Designing an antibody Fv against an acyl carrier protein

The starting design is an antibody Fv modelled against an acyl carrier protein from the Bacteroidota/Chlorobiota group, with VL facing the target. All structures and binding effects described here are predicted by computation, and none is measured in the laboratory.

Target: MIEKIKAYIASSISDLQPEEIDVHDDLLGSGIIDSLGMMKLVVFIEAELNVKIPDADMVVEHFMTLGSIMDYLSKREDVHLNQD

Starting design: VH: EVQLVQSGAEVKKPGESLRISCKGSGYIYTDDFISWVRQMPGKGLEWMGRIAPEDSETNYSPSFQGHVTLSADKSISTAYLQWSSLKASDTAIYYCARDNYLGGYLIDSWGQGTLVTVSS VL: DIQMTQSPSSLSASVGDRVTITCRASQSIGSIFNWYQQKPGKAPKLLIYAALFRLSGVPSRFSGRLSGTDFTLTISSLQPEDFATYYCQQRSGYLYTFGQGTKVEIK

Modelled complex:
Amino acid sequence: MIEKIKAYIASSISDLQPEEIDVHDDLLGSGIIDSLGMMKLVVFIEAELNVKIPDADMVVEHFMTLGSIMDYLSKREDVHLNQD
Amino acid sequence: EVQLVQSGAEVKKPGESLRISCKGSGYIYTDDFISWVRQMPGKGLEWMGRIAPEDSETNYSPSFQGHVTLSADKSISTAYLQWSSLKASDTAIYYCARDNYLGGYLIDSWGQGTLVTVSS
Amino acid sequence: DIQMTQSPSSLSASVGDRVTITCRASQSIGSIFNWYQQKPGKAPKLLIYAALFRLSGVPSRFSGRLSGTDFTLTISSLQPEDFATYYCQQRSGYLYTFGQGTKVEIK
Repeated sequence: MIEKIKAYIASSISDLQPEEIDVHDDLLGSGIIDSLGMMKLVVFIEAELNVKIPDADMVVEHFMTLGSIMDYLSKREDVHLNQD
Repeated sequence: EVQLVQSGAEVKKPGESLRISCKGSGYIYTDDFISWVRQMPGKGLEWMGRIAPEDSETNYSPSFQGHVTLSADKSISTAYLQWSSLKASDTAIYYCARDNYLGGYLIDSWGQGTLVTVSS
Repeated sequence: DIQMTQSPSSLSASVGDRVTITCRASQSIGSIFNWYQQKPGKAPKLLIYAALFRLSGVPSRFSGRLSGTDFTLTISSLQPEDFATYYCQQRSGYLYTFGQGTKVEIK
């Protein structure tokens, strides 16, 4: 899942390559993503996983880095990141 | 806990100089900027500029460039806002705020404000 | 330079009302949009980061939305402590610009 997110950011949001995006980079703070780009990323994640992220979960702690996003997604009962 | 403590209220006359201070504590004084924000009586917030206390890198709003000077003394974790010649239109509350570099240039912690009154 | 128009400039509402405040920016590319709350005699407080995300400790009745260059702050059920002035803010590079403010008053 994380590689899909990196590929999406690289292809649709920023001019970086996927390997230039570290899991610990502050996506917004480093300038990799702007507010519009982050909205696009949230929509992409919802579509890719067929889930809805509730407004209550739209908090900075969940979305600051790729690591934070993956941690949030791994804890949701309706998401299976490594399933087949 | 991050705290920003500003110097006390000032009453000045037009033409006088002034320097006000903002002392930070509760964080490592490394990568963060200090932003300054003006609020004129009954008016909104206006960003004035920012300074990195570590190396004195400074950026000004176009509206304030040349009208004020930002400086810092990292040895005492203190940023300064300075006027060489005050005008009555400088009457306002001035806030300093932590501009969290690691949080992507995010103004997230504010001082209590310094009231500057400039009148004849 | 970047210009922001915040509307309305003031509004009156009752406890329990749904309140929406809108900012329109002249451009959105490369920008981060934020919302601040300021109570009389107090420093501003950051509520919403990047148009979308609440900060820790901010009640869930506050939410943000972005559509193109328009972004909104919504208070789903207004509480007595929410009577304040709200400011939108845009960051582009190192440059910050605040909206004019919206004063929310009790009806």

Residues are numbered sequentially along each chain. In VL, CDR-L1 hydrogen-bonds to target Asp34 and Ser35. CDR-L2 and framework residue Tyr49 cover a hydrophobic patch that includes target Leu28, Met38, Met39 and Val60, while VL Arg54 hydrogen-bonds to the target backbone. Each trial is compared with the baseline, the best design up to that point.

Trial 1 puts asparagine in place of VH Asp99 and valine in place of VH Asn100. Predicted binding is greatly reduced, and the complex cannot be modelled reliably. Neither original residue steadily touches the target, so contacts do not explain this. They may help shape CDR-H3.

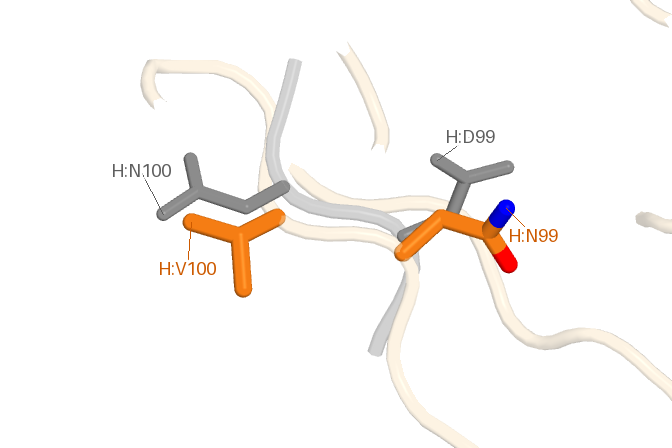
Asparagine at VH 99 and valine at VH 100, with old side chains gray and new ones orange; target residues, blue in these close-ups, are too distant to appear. Dashes in these pictures mark polar contacts in a single prediction; the text goes by what most predictions agree on, which may be fewer bonds.

Trial 2, with glutamine in place of VH Gly104 and aspartate in place of VH Tyr105, leaves predicted binding essentially unchanged. The glycine only grazes target Asp26 and Gly29, whereas glutamine rests against both and hydrogen-bonds to Asp26. Position 105 loses its faint contact with Gly29, and VH Leu102 reaches target Met64. The added contacts bring no net gain, and the baseline stays.

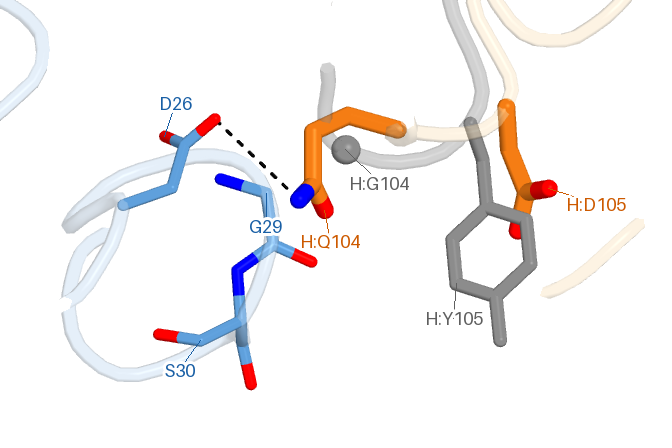
Glutamine at VH 104 and aspartate at VH 105, near target Asp26, Gly29 and Ser30.

In trial 3, asparagine in place of VH Tyr105 and proline in place of VL Ser56 are predicted to strengthen binding. The asparagine has no lasting target contact. Proline lies against target Val60 and Glu61, where serine had no steady partner, and VL Arg54 gains contact with target Ala56. The rigid, nonpolar ring may suit the edge of the patch, though neither mutation is tested alone. Both enter the baseline.

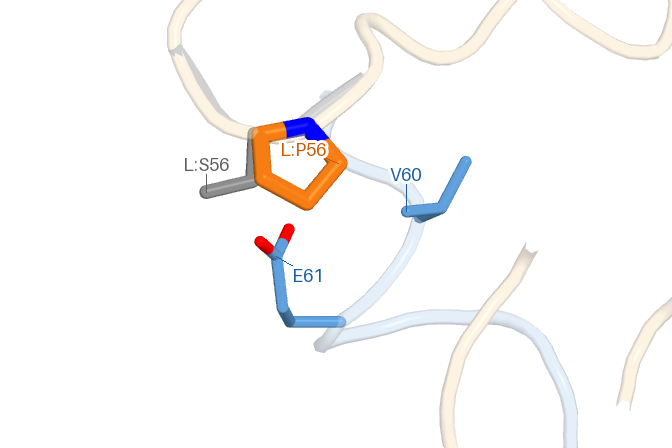
Proline at VL 56 beside target Val60 and Glu61.

Trial 4 tests phenylalanine in place of VH Tyr29 and lysine in place of VH Tyr101, a pair predicted to be harmful. Position 29 stays clear of the target. Lysine gives up the tyrosine's contact with target Asp26, and VL Pro56 leaves target Val60. A new backbone hydrogen bond from VH Gly103 to Asp26 apparently does not compensate.

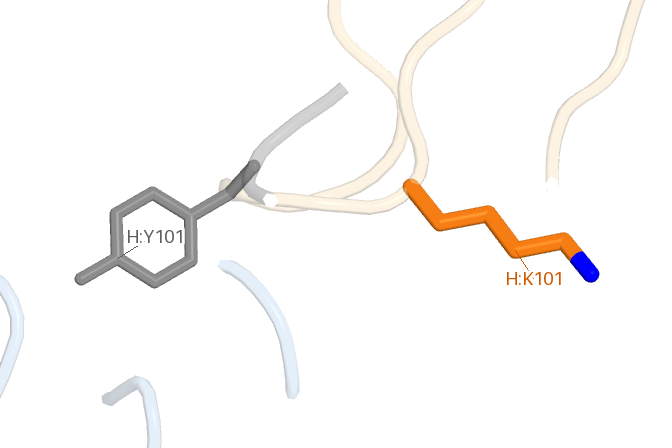
Lysine at VH 101, with the old binder laid onto the new pose and no target residue close enough to draw.

Trial 5 has phenylalanine in place of VL Gly30 and aspartate in place of VL Ala51. Predicted binding is sharply reduced, with no trustworthy pose. In the baseline, the glycine backbone hydrogen-bonds to target Asp34 and the alanine brushes target Ser35. A bulky ring or a new negative charge could be hard to fit so near that aspartate.

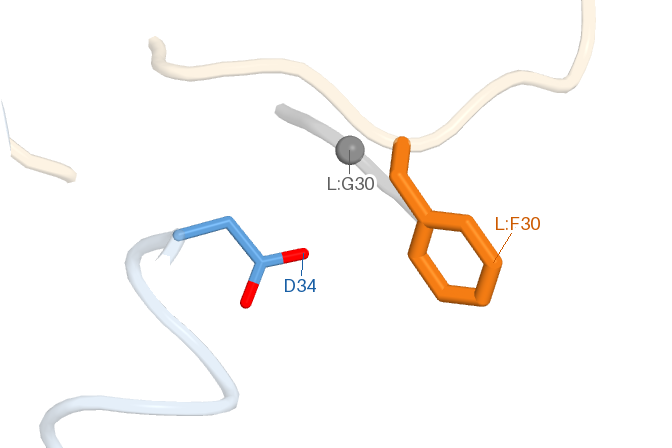
Phenylalanine at VL 30 near target Asp34.

In trial 6, valine in place of VL Leu52 and tyrosine in place of VL Arg54 are predicted to weaken binding severely. No dependable pose emerges. Leu52 normally nestles against target Met38, Met39 and Met58. Arg54 hydrogen-bonds to the backbone of target Asp55 and Ala56, and its own backbone pairs with Met58 and Val60. Valine has less reach than leucine, and a tyrosine ring is unlikely to copy arginine's flexible hydrogen bonding.

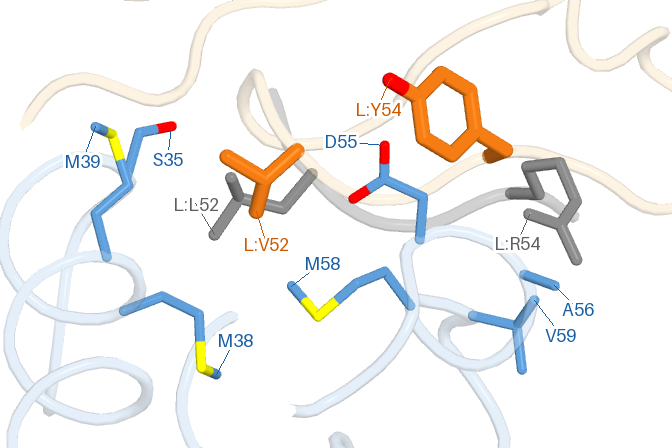
Valine at VL 52 and tyrosine at VL 54, with target Met38, Met39, Asp55, Ala56 and Met58.

Trial 7 combines leucine in place of VL Tyr49 with phenylalanine in place of VL Arg54. Predicted binding is again much reduced, and the pose is uncertain. Leucine is still hydrophobic, as befits Tyr49's neighbours, target Leu28 and Val60. Phenylalanine has no side-chain hydrogen-bond donor, making position 54 the likelier cause.

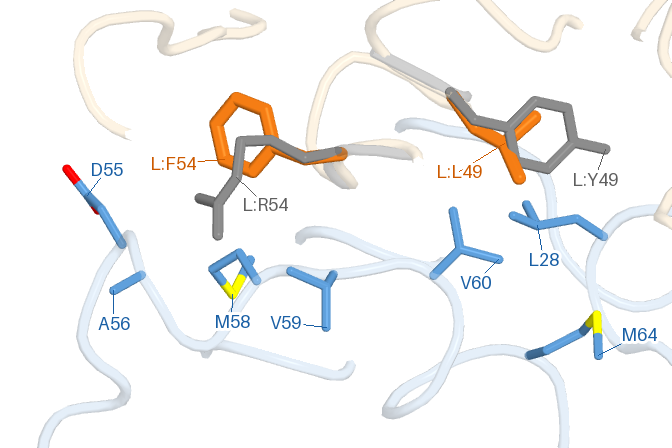
Leucine at VL 49 and phenylalanine at VL 54, with target Leu28, Asp55, Ala56 and Val60.

Trial 8, leucine in place of VL Ala51 and valine in place of VL Leu52, is predicted to be very harmful. Leu51 presses more closely on target Ser35, while Val52 keeps target Met39 and Met58 but misses Met38. VL Ala50 loses its backbone hydrogen bond to Ser35, VL Leu66 leaves that serine, and VL Pro56 leaves target Val60. Crowding at 51, a gap at 52, or both may unseat the loop.

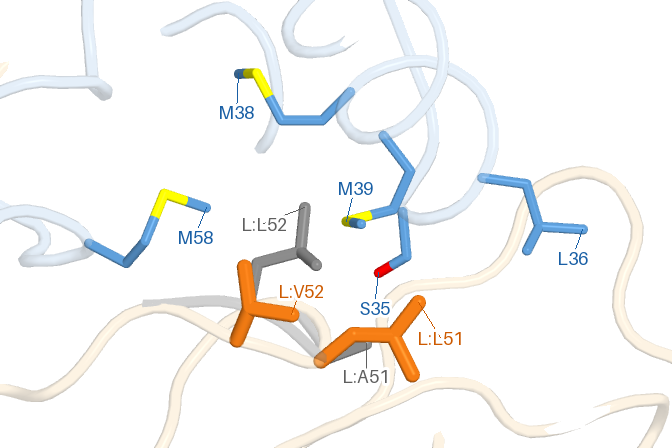
Leucine at VL 51 and valine at VL 52, near target Ser35, Met38, Met39 and Met58.

With asparagine in place of VH Tyr101 and lysine in place of VL Arg54, trial 9 is predicted to be harmless. Position 101 loses target Asp26, and VL Leu55 takes over from VL Pro56 against target Val60. Lysine hydrogen-bonds to the backbone of target Asp55 and Met58 and preserves the backbone pairing, which suggests that another long, positive donor can serve here. The baseline is kept.

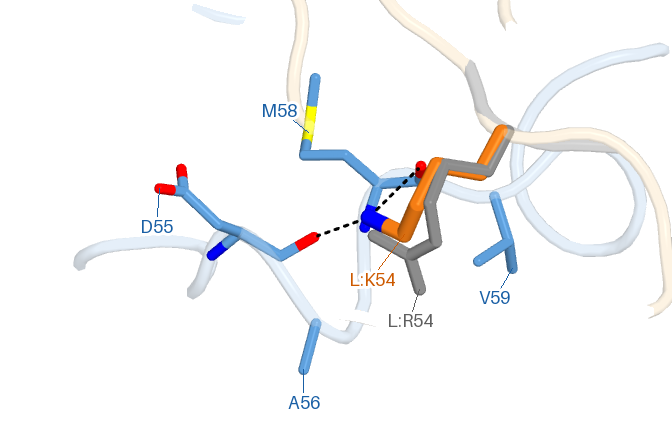
Lysine at VL 54 beside target Asp55, Ala56, Met58 and Val59.

Trial 10 places tryptophan at VL Phe33 and histidine at VL Leu52. Predicted binding is heavily reduced, and the Fv finds no reliable placement. Phe33 ordinarily touches target Ser35 and hydrogen-bonds to it through the backbone. Tryptophan may be too large there, and polar histidine may sit poorly among the target's methionines.

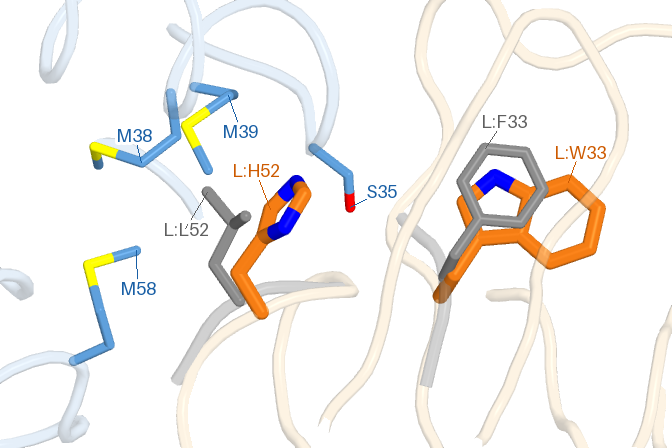
Tryptophan at VL 33 and histidine at VL 52, near target Ser35, Met38, Met39 and Met58.

In trial 11, isoleucine in place of VL Leu52 and lysine in place of VL Arg54 are predicted to weaken binding. Lysine keeps the bond to target Asp55 and the backbone pairing, but loses Ala56. Isoleucine, like valine, misses target Met38, and the bond from VL Ala50 to target Ser35 again disappears. Since lysine is tolerated in trial 9, branching close to the backbone at 52 is the more plausible problem.

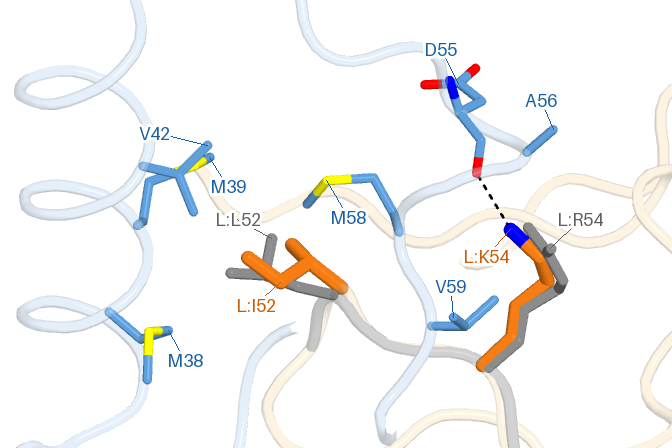
Isoleucine at VL 52 and lysine at VL 54, with target Met38, Met39, Asp55 and Met58.

Trial 12 pairs lysine in place of VH Tyr101 with leucine in place of VL Tyr49, and predicted binding is improved. Leucine retains the tyrosine's contacts with target Leu28 and Val60, while lysine only skims target Asp26 and Gly29. VL Leu55 gains Val60 as VL Pro56 loses it, and VL Ile32 and Arg54 lose their packing against target Asp34 and Ala56, respectively. These shifts do not clearly explain the gain. Both mutations join the baseline, suggesting that their partners contribute to the losses in trials 4 and 7.

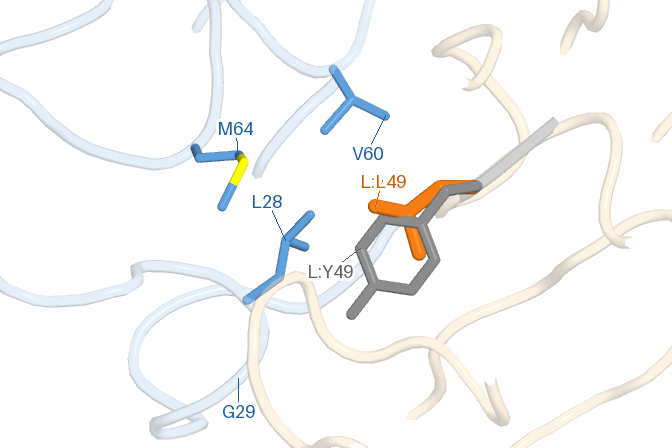
Leucine at VL 49 near target Leu28, Gly29, Val60 and Met64.

In trial 13, tyrosine in place of VH Gly103 and methionine in place of VL Leu55 are predicted to be helpful. Tyrosine keeps the glycine's backbone hydrogen bond to target Asp26 and adds a ring against target Met64, which VL Phe53 now also reaches. Methionine touches target Val60 more lightly than leucine does. Better cover of Met64 is a plausible reason, though the mutations are not separated. Both are carried forward.

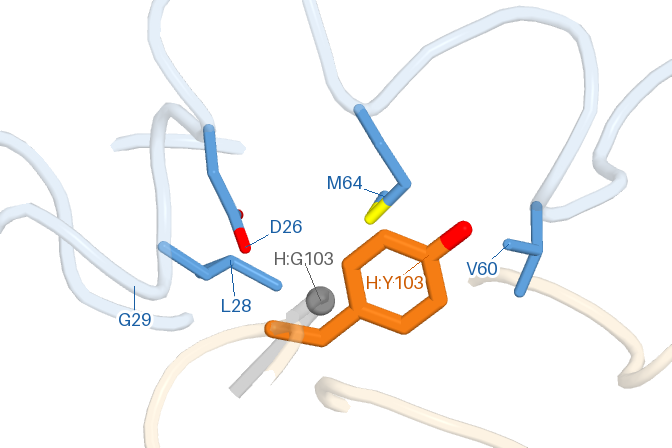
Tyrosine at VH 103 with target Asp26, Leu28, Val60 and Met64.

Trial 14 introduces tyrosine in place of both VL Ile32 and VL Arg54. Predicted binding is greatly reduced, without a credible pose. Ile32 rests on target Leu28, where a larger ring may not fit. As in trials 6 and 7, an aromatic residue at 54 probably sacrifices the arginine's bonds to the target backbone.

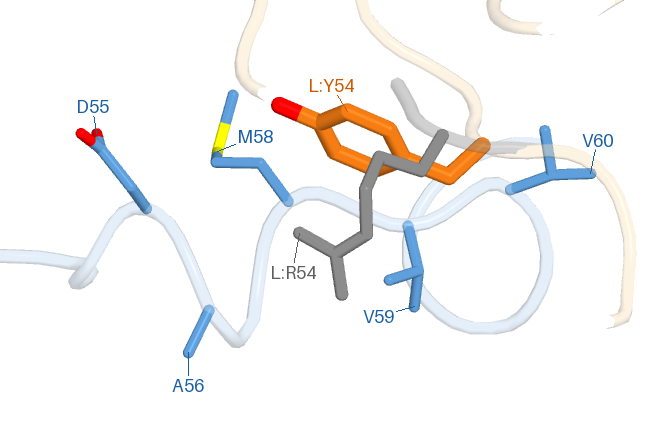
Tyrosine at VL 54, laid onto the earlier design's pose, near target Asp55, Ala56 and Met58.

Trial 15, proline in place of VL Ile29 and asparagine in place of VL Phe53, is predicted to weaken binding drastically, leaving the pose unresolved. Ile29 has only a glancing contact with target Asp34, but proline could distort CDR-L1. Phe53 sits among target Met38, Val42, Met58, Val59, Val60, Phe63 and Met64, a hydrophobic pocket that small, polar asparagine is unlikely to fill.

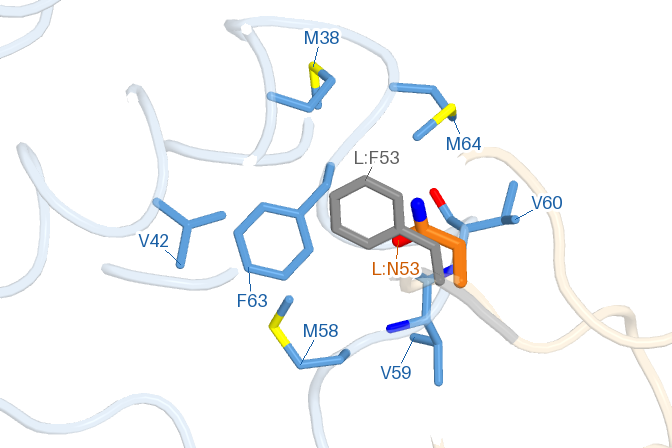
Asparagine at VL 53, laid onto the earlier design's pose, with target Met38, Val42, Val60, Phe63 and Met64.

The best design overall comes from trial 13. It carries VH Lys101, Tyr103 and Asn105 with VL Leu49, Met55 and Pro56. Its predicted binding is much improved over the start, and its interface is modelled with confidence.

Final design: VH: EVQLVQSGAEVKKPGESLRISCKGSGYIYTDDFISWVRQMPGKGLEWMGRIAPEDSETNYSPSFQGHVTLSADKSISTAYLQWSSLKASDTAIYYCARDNKLYGNLIDSWGQGTLVTVSS VL: DIQMTQSPSSLSASVGDRVTITCRASQSIGSIFNWYQQKPGKAPKLLILAALFRMPGVPSRFSGRLSGTDFTLTISSLQPEDFATYYCQQRSGYLYTFGQGTKVEIK

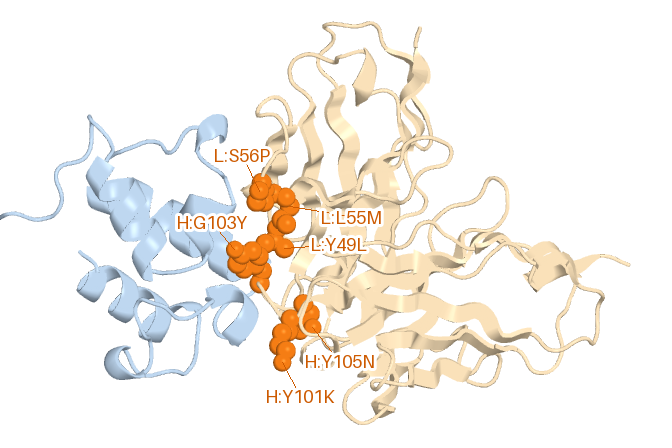
The final complex, with the target pale blue, the binder pale orange and the side chains that differ from the start as orange spheres.

Against this target, the predictions favor a hydrophobic centre: phenylalanine at VL 53 in the pocket, leucine at VL 52 against target Met38 and Met39, and leucine at VL 49 over target Leu28, Val60 and Met64, with VH Tyr103 also covering Met64. VL 54 appears to need a long, positive hydrogen-bond donor, arginine or perhaps lysine, for the target backbone around Asp55, a residue that also forms a salt bridge with VL Arg65 in the final model. The backbone bonds from CDR-L1 and VL Ala50 to target Asp34 and Ser35 look worth preserving.

Because the mutations come in pairs, the cautions are inferences. The predictions disfavor aromatics at VL 54, valine, isoleucine or histidine at VL 52, a small polar residue at VL 53, and added bulk at VL 30, 32, 33 or 51. They also argue against changing VH Asp99 and Asn100 together, even though neither steadily contacts the target.